# Nanobody design against a bacterial thioesterase domain-containing protein

Target, a bacterial thioesterase domain-containing protein: MRKFELKRSDFSYSYKVATRWKDMDSYGHVNNATYLTYFEDARITMIKKWKLKEKSLIVASIKVDYLAQIKHPSSLEVCAKVSRVGGSSFDVLSYIFEEGGDKPVAVSTIVVVCFDYERQRPVRVFPQILEEVKE

Starting nanobody (VHH): QVQLVESGGRLVQTGGSLRLSCAASGDTISNYVMGWFRQAPGKEREFVAAIGDRGRKTYYADSVAGRFTISRDNAKNTVALQMNSLKPEDTAIYYCAALRRSSSGELDVYWGQGTQVTVSS

Modelled complex:
């Protein structure tokens, strides 16, 4: 089965992060929970370009596939794009690459809901998300 | 200001095909991402399809992927939605949308008035 074959050029955004000693767990590898912070930093930076009003998005689910272990020190590239747009939600697909590597060390799909915090309910996908198809 | 007018909506049978058109005036669409949204009775307006300003990147909602094709003609200032294998759940008012970031950095979104598509069983 061939999975996770996208390349850096297939993503609309890339975020560089260097690992830290504190990212490692007692087994000497980056803690699985820490990967979520790498994905989050890239996603937030990408979304900030949309200039949505405060409190307009909520994360509904996160799936992470851990494909290779990371040891400190490492330089990582976290690539992100919108991979699906639904009626009130969209997906952000992210790959993490080690610098110089061609295969992802981890992949994430995050479901994000366009949300009205005052009424506490989903709303239609904001048209600002369509900026991600600009060429 | 760009203005958008949809056309082509009508009654069709399940399994049929329909082509919607969106004519733009007041500005050229060459700098806009263009899209189609739809709203069924009693439901929220939902995304259908989008096409980048050069026509090379497209996105489709899962419910229409493989059945609908968005295209644009920047010279004629039009956008189209080819809808094949239509189902009753495709019944909705279909809206054309144009998206551009202004020189001030604000995100401008323009909507058409909509065209009704009805798919009978």

The target site comprised helical residues K49, W50 and P127 to V133, strand residues V82, S83 and V85, and loop residues K51, G86, R124, V125, K134 and E135. Numbering is sequential along each chain, not an antibody scheme.

All structures and effects on binding were computed rather than measured, and may be mistaken. Each design was made from, and compared with, the best so far, called the baseline. The starting nanobody could not be placed reliably on the target.

## 1. D to Y at position 53

Replacing D with Y at binder position 53, in CDR2, improved the modelled interface. The nanobody could now be positioned, although Y53 only grazed target K134 and E135, which hardly explained the gain. This design became the baseline.

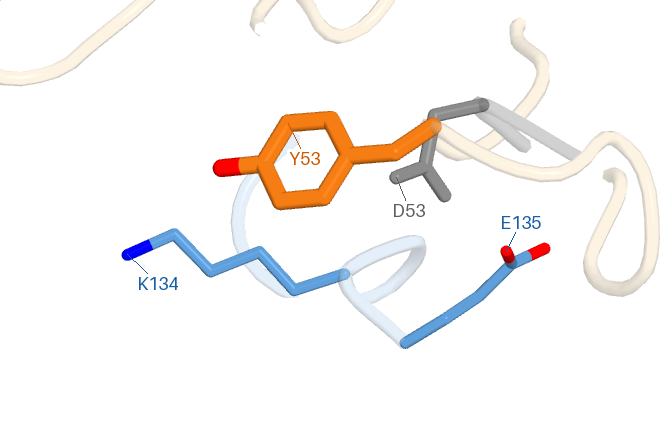
D to Y at position 53 near target K134 and E135, with the old side chain gray, the new one orange and target residues blue. Throughout, dashed lines are the polar contacts of just the one model drawn; the text follows the consensus of the predictions, so the two can differ.

## 2. Y to W at position 59

The CDR2 replacement Y to W at position 59 was predicted to destabilize the complex severely. Y59 had hydrogen-bonded to the backbone of target V82 and rested against V82, E132 and V133. With W59, no reliable placement remained. The larger ring, lacking the hydroxyl, may not have fitted this baseline's arrangement. Y59 was kept.

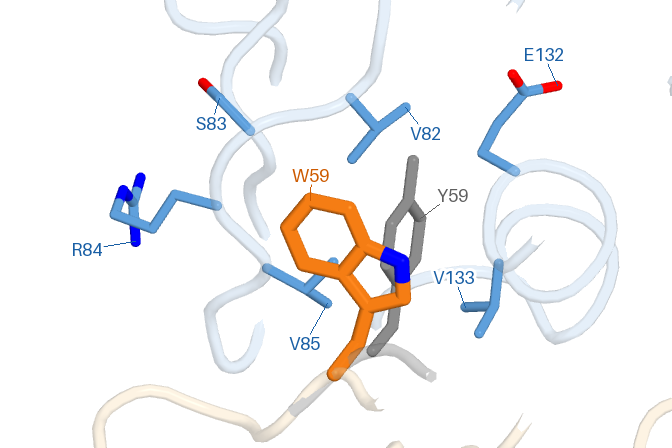
Y to W at position 59, with target V82, V85, E132 and V133.

## 3. A to V at position 50, Y to D at position 53, K to R at position 57

Together, these CDR2 replacements greatly improved the modelled interface. V50 presented more hydrophobic surface than alanine to the same target residues, L130 and V133. The restored D53 formed a salt bridge with target K134 and a hydrogen bond to the E135 backbone, despite lying near that residue's like charge. R57 retained the lysine's contacts with target E132, V133 and E135, and added a hydrogen bond to the K134 backbone.

Elsewhere, binder V33, F47 and R56 gained contacts with target E131, V125 and E135, respectively, while binder D62 and L99 lost theirs with V85 and L130. No single replacement could be credited, and all were carried forward.

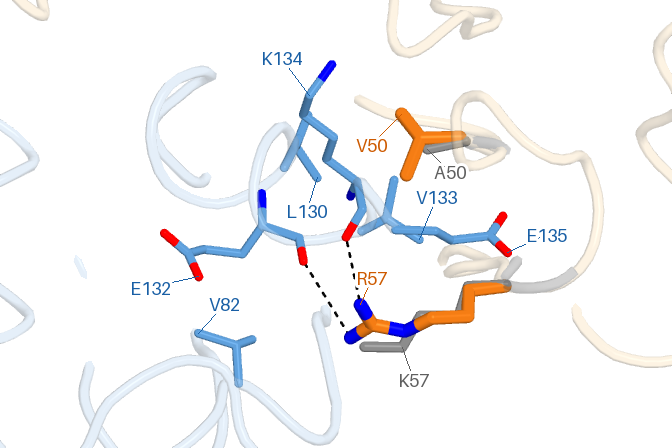
K to R at position 57 and A to V at position 50, with target L130 and E132 to E135, and the old binder overlaid on the new pose.

## 4. R to K at position 101

Changing R to K at position 101, in CDR3, was predicted to be highly damaging. R101 had formed a salt bridge with target E131 and a hydrogen bond to the Q128 backbone. K101 still touched E131, but paired with E132 instead and lost the backbone bond. Positive charge alone was apparently insufficient, perhaps because arginine's broad guanidinium group can engage several partners at once. R101 stayed.

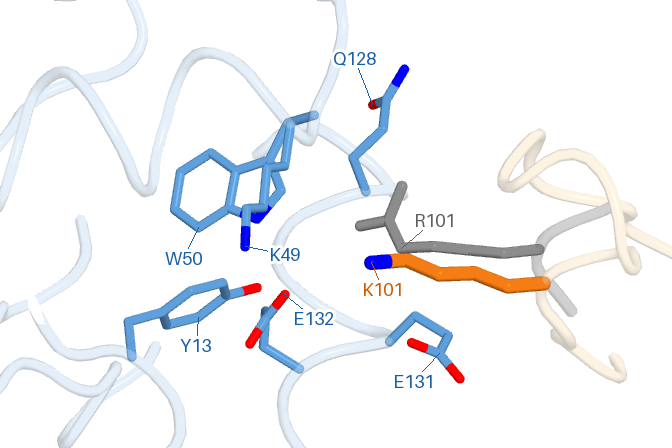
R to K at position 101, with target Q128, E131 and E132.

## 5. G to S at position 52

The modelled interface deteriorated with G to S at position 52, in CDR2. G52 had only skimmed target V133, K134 and E135, whereas S52 pressed against V133 and E135 and hydrogen-bonded to the latter. Binder F47 and Y59 also gained contacts, but R57 lost its packing on V133 and its backbone bond to E135. Even a small side chain may have displaced this useful neighbor, and glycine was retained.

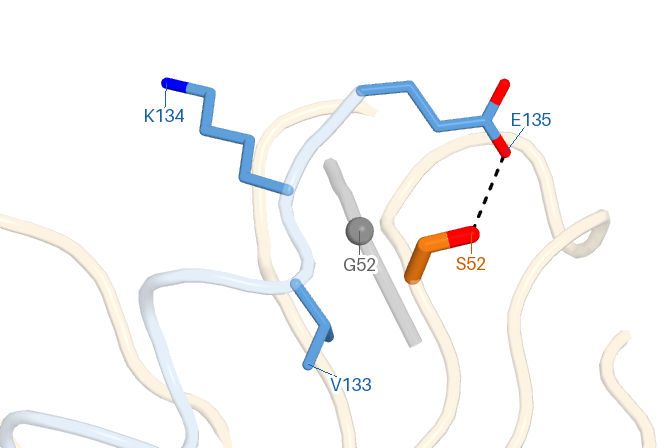
G to S at position 52, with target V133, K134 and E135.

## 6. Y to W at position 59

On the current baseline, Y to W at position 59 was predicted to stabilize the complex. W59 gave up the tyrosine's hydrogen bond to target V82, kept its packing against V82, V85, E132 and V133, and also reached L130. The broader ring plausibly covered this largely hydrophobic patch better. The contrast with design 2 suggested that its fit depended on the intervening replacements at positions 50, 53 and 57. W59 entered the baseline.

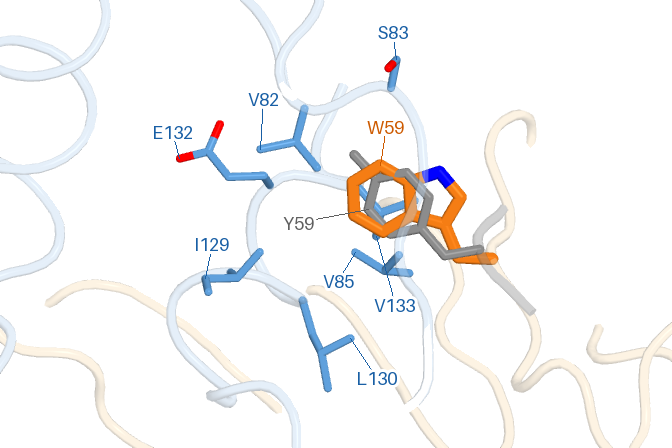
Y to W at position 59, with target V82, V85, L130, E132 and V133.

## 7. R to N at position 56

R to N at position 56, in CDR2, was predicted to be tolerated, with little net change. The backbone hydrogen bond to target E135 persisted, while the salt bridge gave way to a neutral hydrogen bond and packing. The charge therefore seemed dispensable, but the baseline kept R56.

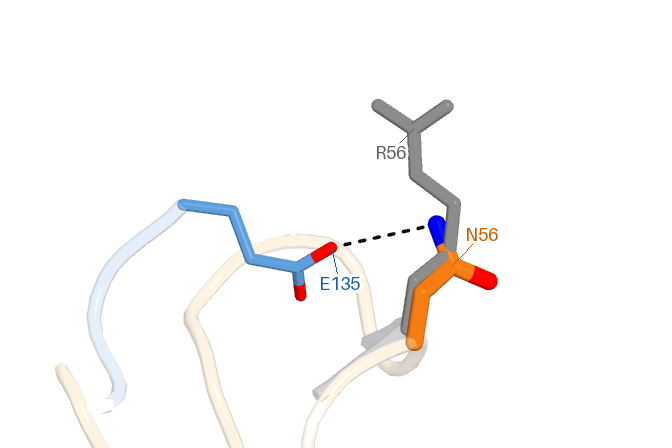
R to N at position 56, with target E135.

## 8. G to F at position 52, R to P at position 101, L to Y at position 107

Combining these CDR2 and CDR3 replacements was predicted to destabilize the complex greatly, leaving no dependable pose. In the baseline, G52 lay beside target V133 to E135, R101 bonded to E131 and the backbones of K49 and Q128, and L107 lay against P127, Q128 and E131. Phenylalanine could have crowded CDR2, proline could not supply arginine's bonds, and tyrosine added bulk. Their effects could not be separated, and none was adopted.

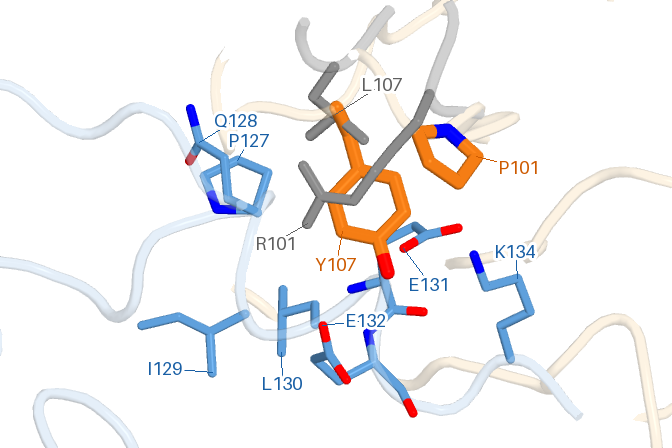
L to Y at position 107 and R to P at position 101, with target P127 to E132, and the variant overlaid on the earlier pose.

## 9. R to S at position 54

The modelled interface was essentially unchanged by R to S at position 54, in CDR2. R54 had packed against target E135 and bonded to it through the binder backbone, whereas S54 made only marginal contact. Binder D53 and G55 also lost hydrogen bonds to E135. Relief of the repulsion between D53 and E135, and new packing by binder R56, may have compensated. The baseline stood.

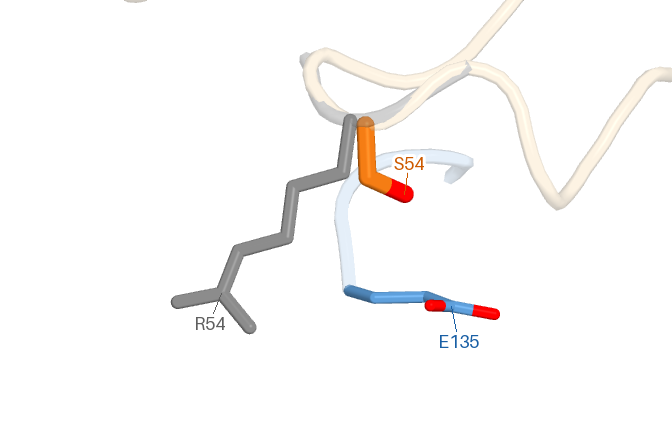
R to S at position 54, with target E135.

## 10. I to D at position 51, G to N at position 55, G to L at position 105

These replacements were jointly predicted to be very damaging, and the nanobody could no longer be placed with confidence. In CDR2, I51 had brushed target V133, and the G55 backbone had bonded to E135. In CDR3, G105 had lightly touched target K49 and K51. A charge at a typically inward-facing position, or the loss of flexible glycines, could have distorted the loops, but the cause was unresolved. All were discarded.

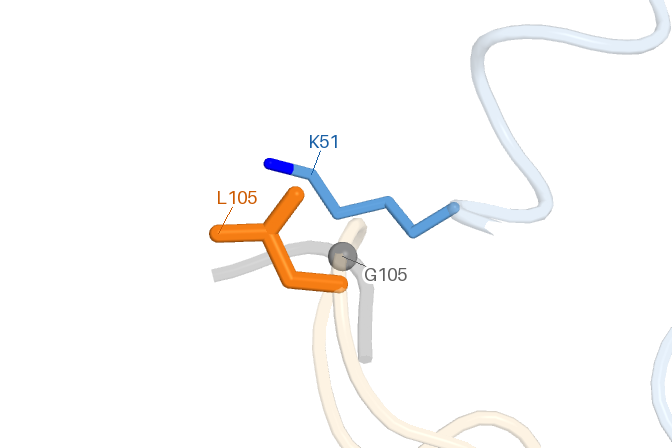
G to L at position 105, with target K51.

## 11. I to W at position 51

With I to W at position 51 alone, the modelled interface deteriorated sharply and no credible pose emerged. The slight contact of I51 with target V133 did not account for this. Tryptophan may instead have been too bulky for the packing that supports CDR2. I51 remained.

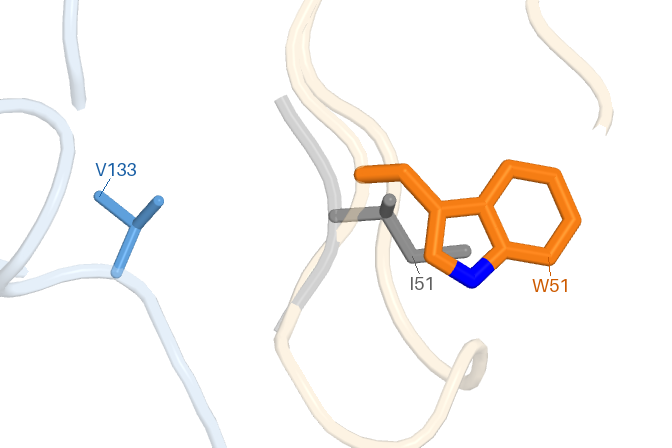
I to W at position 51, with target V133.

## 12. G to R at position 52

Replacing G with R at position 52 was predicted to destabilize the complex strongly. Glycine had sat close to target V133 to E135, and with arginine the placement became unreliable despite the acidic residues nearby. Like the serine and phenylalanine designs, this suggested little room for a side chain. G52 was kept.

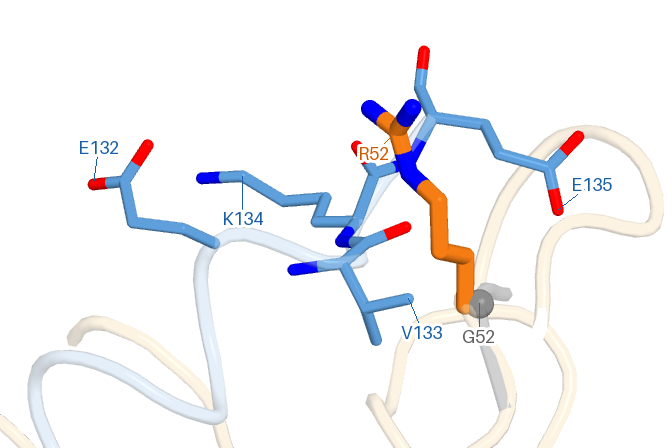
G to R at position 52, with target E132 to E135, and the variant overlaid on the earlier pose.

## 13. R to I at position 101

R to I at position 101 was predicted to be damaging. I101 touched target E131 but could form neither the salt bridge nor the hydrogen bonds to the K49 and Q128 backbones. This again pointed to arginine's polar network, although the contacts did not explain why lysine had fared more poorly against its own baseline. R101 was retained.

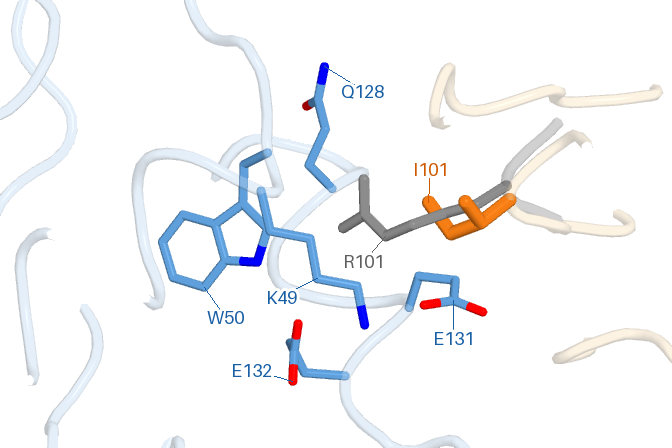
R to I at position 101, with target K49, Q128 and E131.

## 14. I to T at position 51, R to K at position 56, V to I at position 109

This combination was predicted to be tolerated, without clear benefit. T51, branched like isoleucine, still grazed target V133. K56 kept the backbone bond to target E135 but lost the salt bridge, while I109, in CDR3, turned a glancing contact with target P127 into packing. Binder E106 gained contact with target K51, and binder R54 lost its bond to E135. Gains and losses may have cancelled, and the baseline was unchanged.

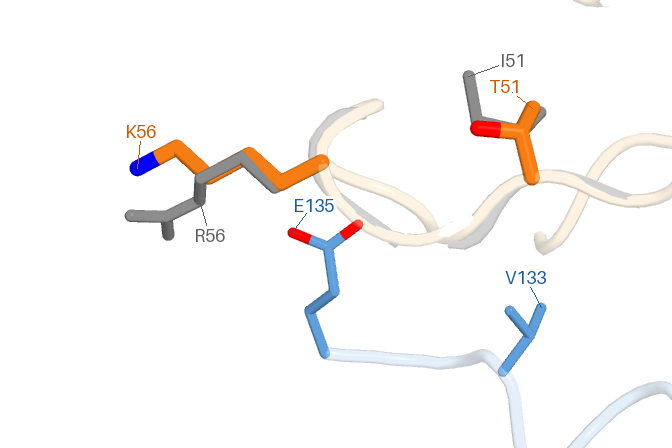
R to K at position 56 and I to T at position 51, with target V133 and E135.

## 15. L to H at position 107

The modelled interface deteriorated after L to H at position 107, in CDR3. Both residues lay against target P127, Q128 and E131, so the more polar histidine may simply have suited that surface less well. Binder R56 also lost its salt bridge to E135, though designs 7 and 14 had tolerated that loss. L107 stayed.

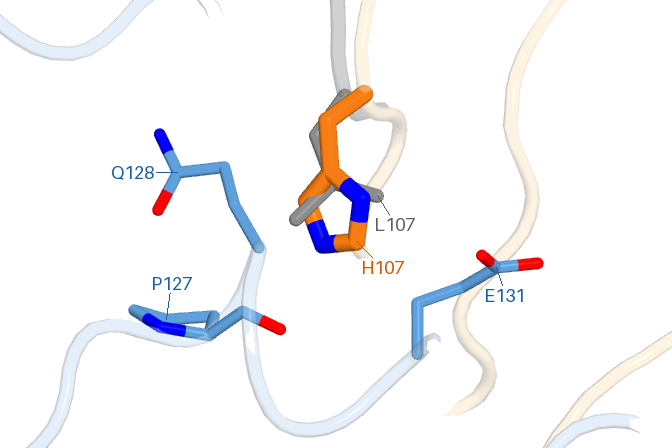
L to H at position 107, with target P127, Q128 and E131.

## Final design and target preferences

Design 6 was the best overall: QVQLVESGGRLVQTGGSLRLSCAASGDTISNYVMGWFRQAPGKEREFVAVIGDRGRRTWYADSVAGRFTISRDNAKNTVALQMNSLKPEDTAIYYCAALRRSSSGELDVYWGQGTQVTVSS

It differed from the start by A to V at position 50, K to R at position 57 and Y to W at position 59. Its modelled interface was greatly improved and confidently placed.

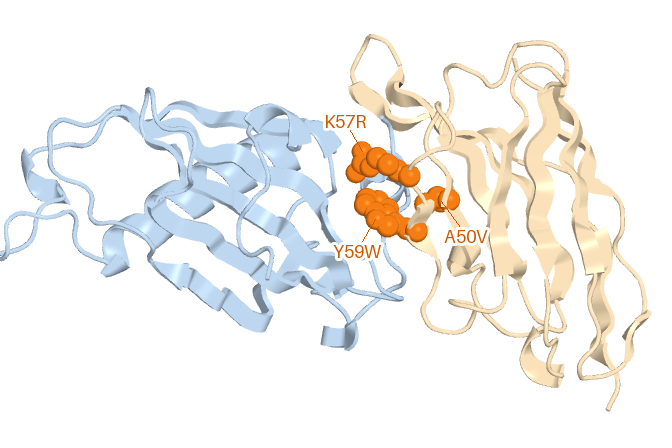
The final complex, with the target pale blue, the binder pale orange and side chains differing from the start as orange spheres.

The predictions favored hydrophobic coverage of target V82, V85, L130 and V133, shared among binder V50, W59 and framework residues F37 and F47. Tryptophan at position 59 was advantageous only once V50, D53 and R57 were present. Binder L99 and L107 covered target P127 and E131, with leucine preferred to histidine at 107.

Among polar contacts, the predictions favored arginine at binder position 101, linking target E131 with the K49 and Q128 backbones. Binder R57 and the CDR2 backbone held target V133 to E135, while framework E46 paired with target R124. Binder positions 54 and 56 tolerated smaller polar residues. The replacements to avoid, on these predictions, were adding a side chain at binder position 52, adding bulk at 51, and giving up arginine at 101, even for lysine.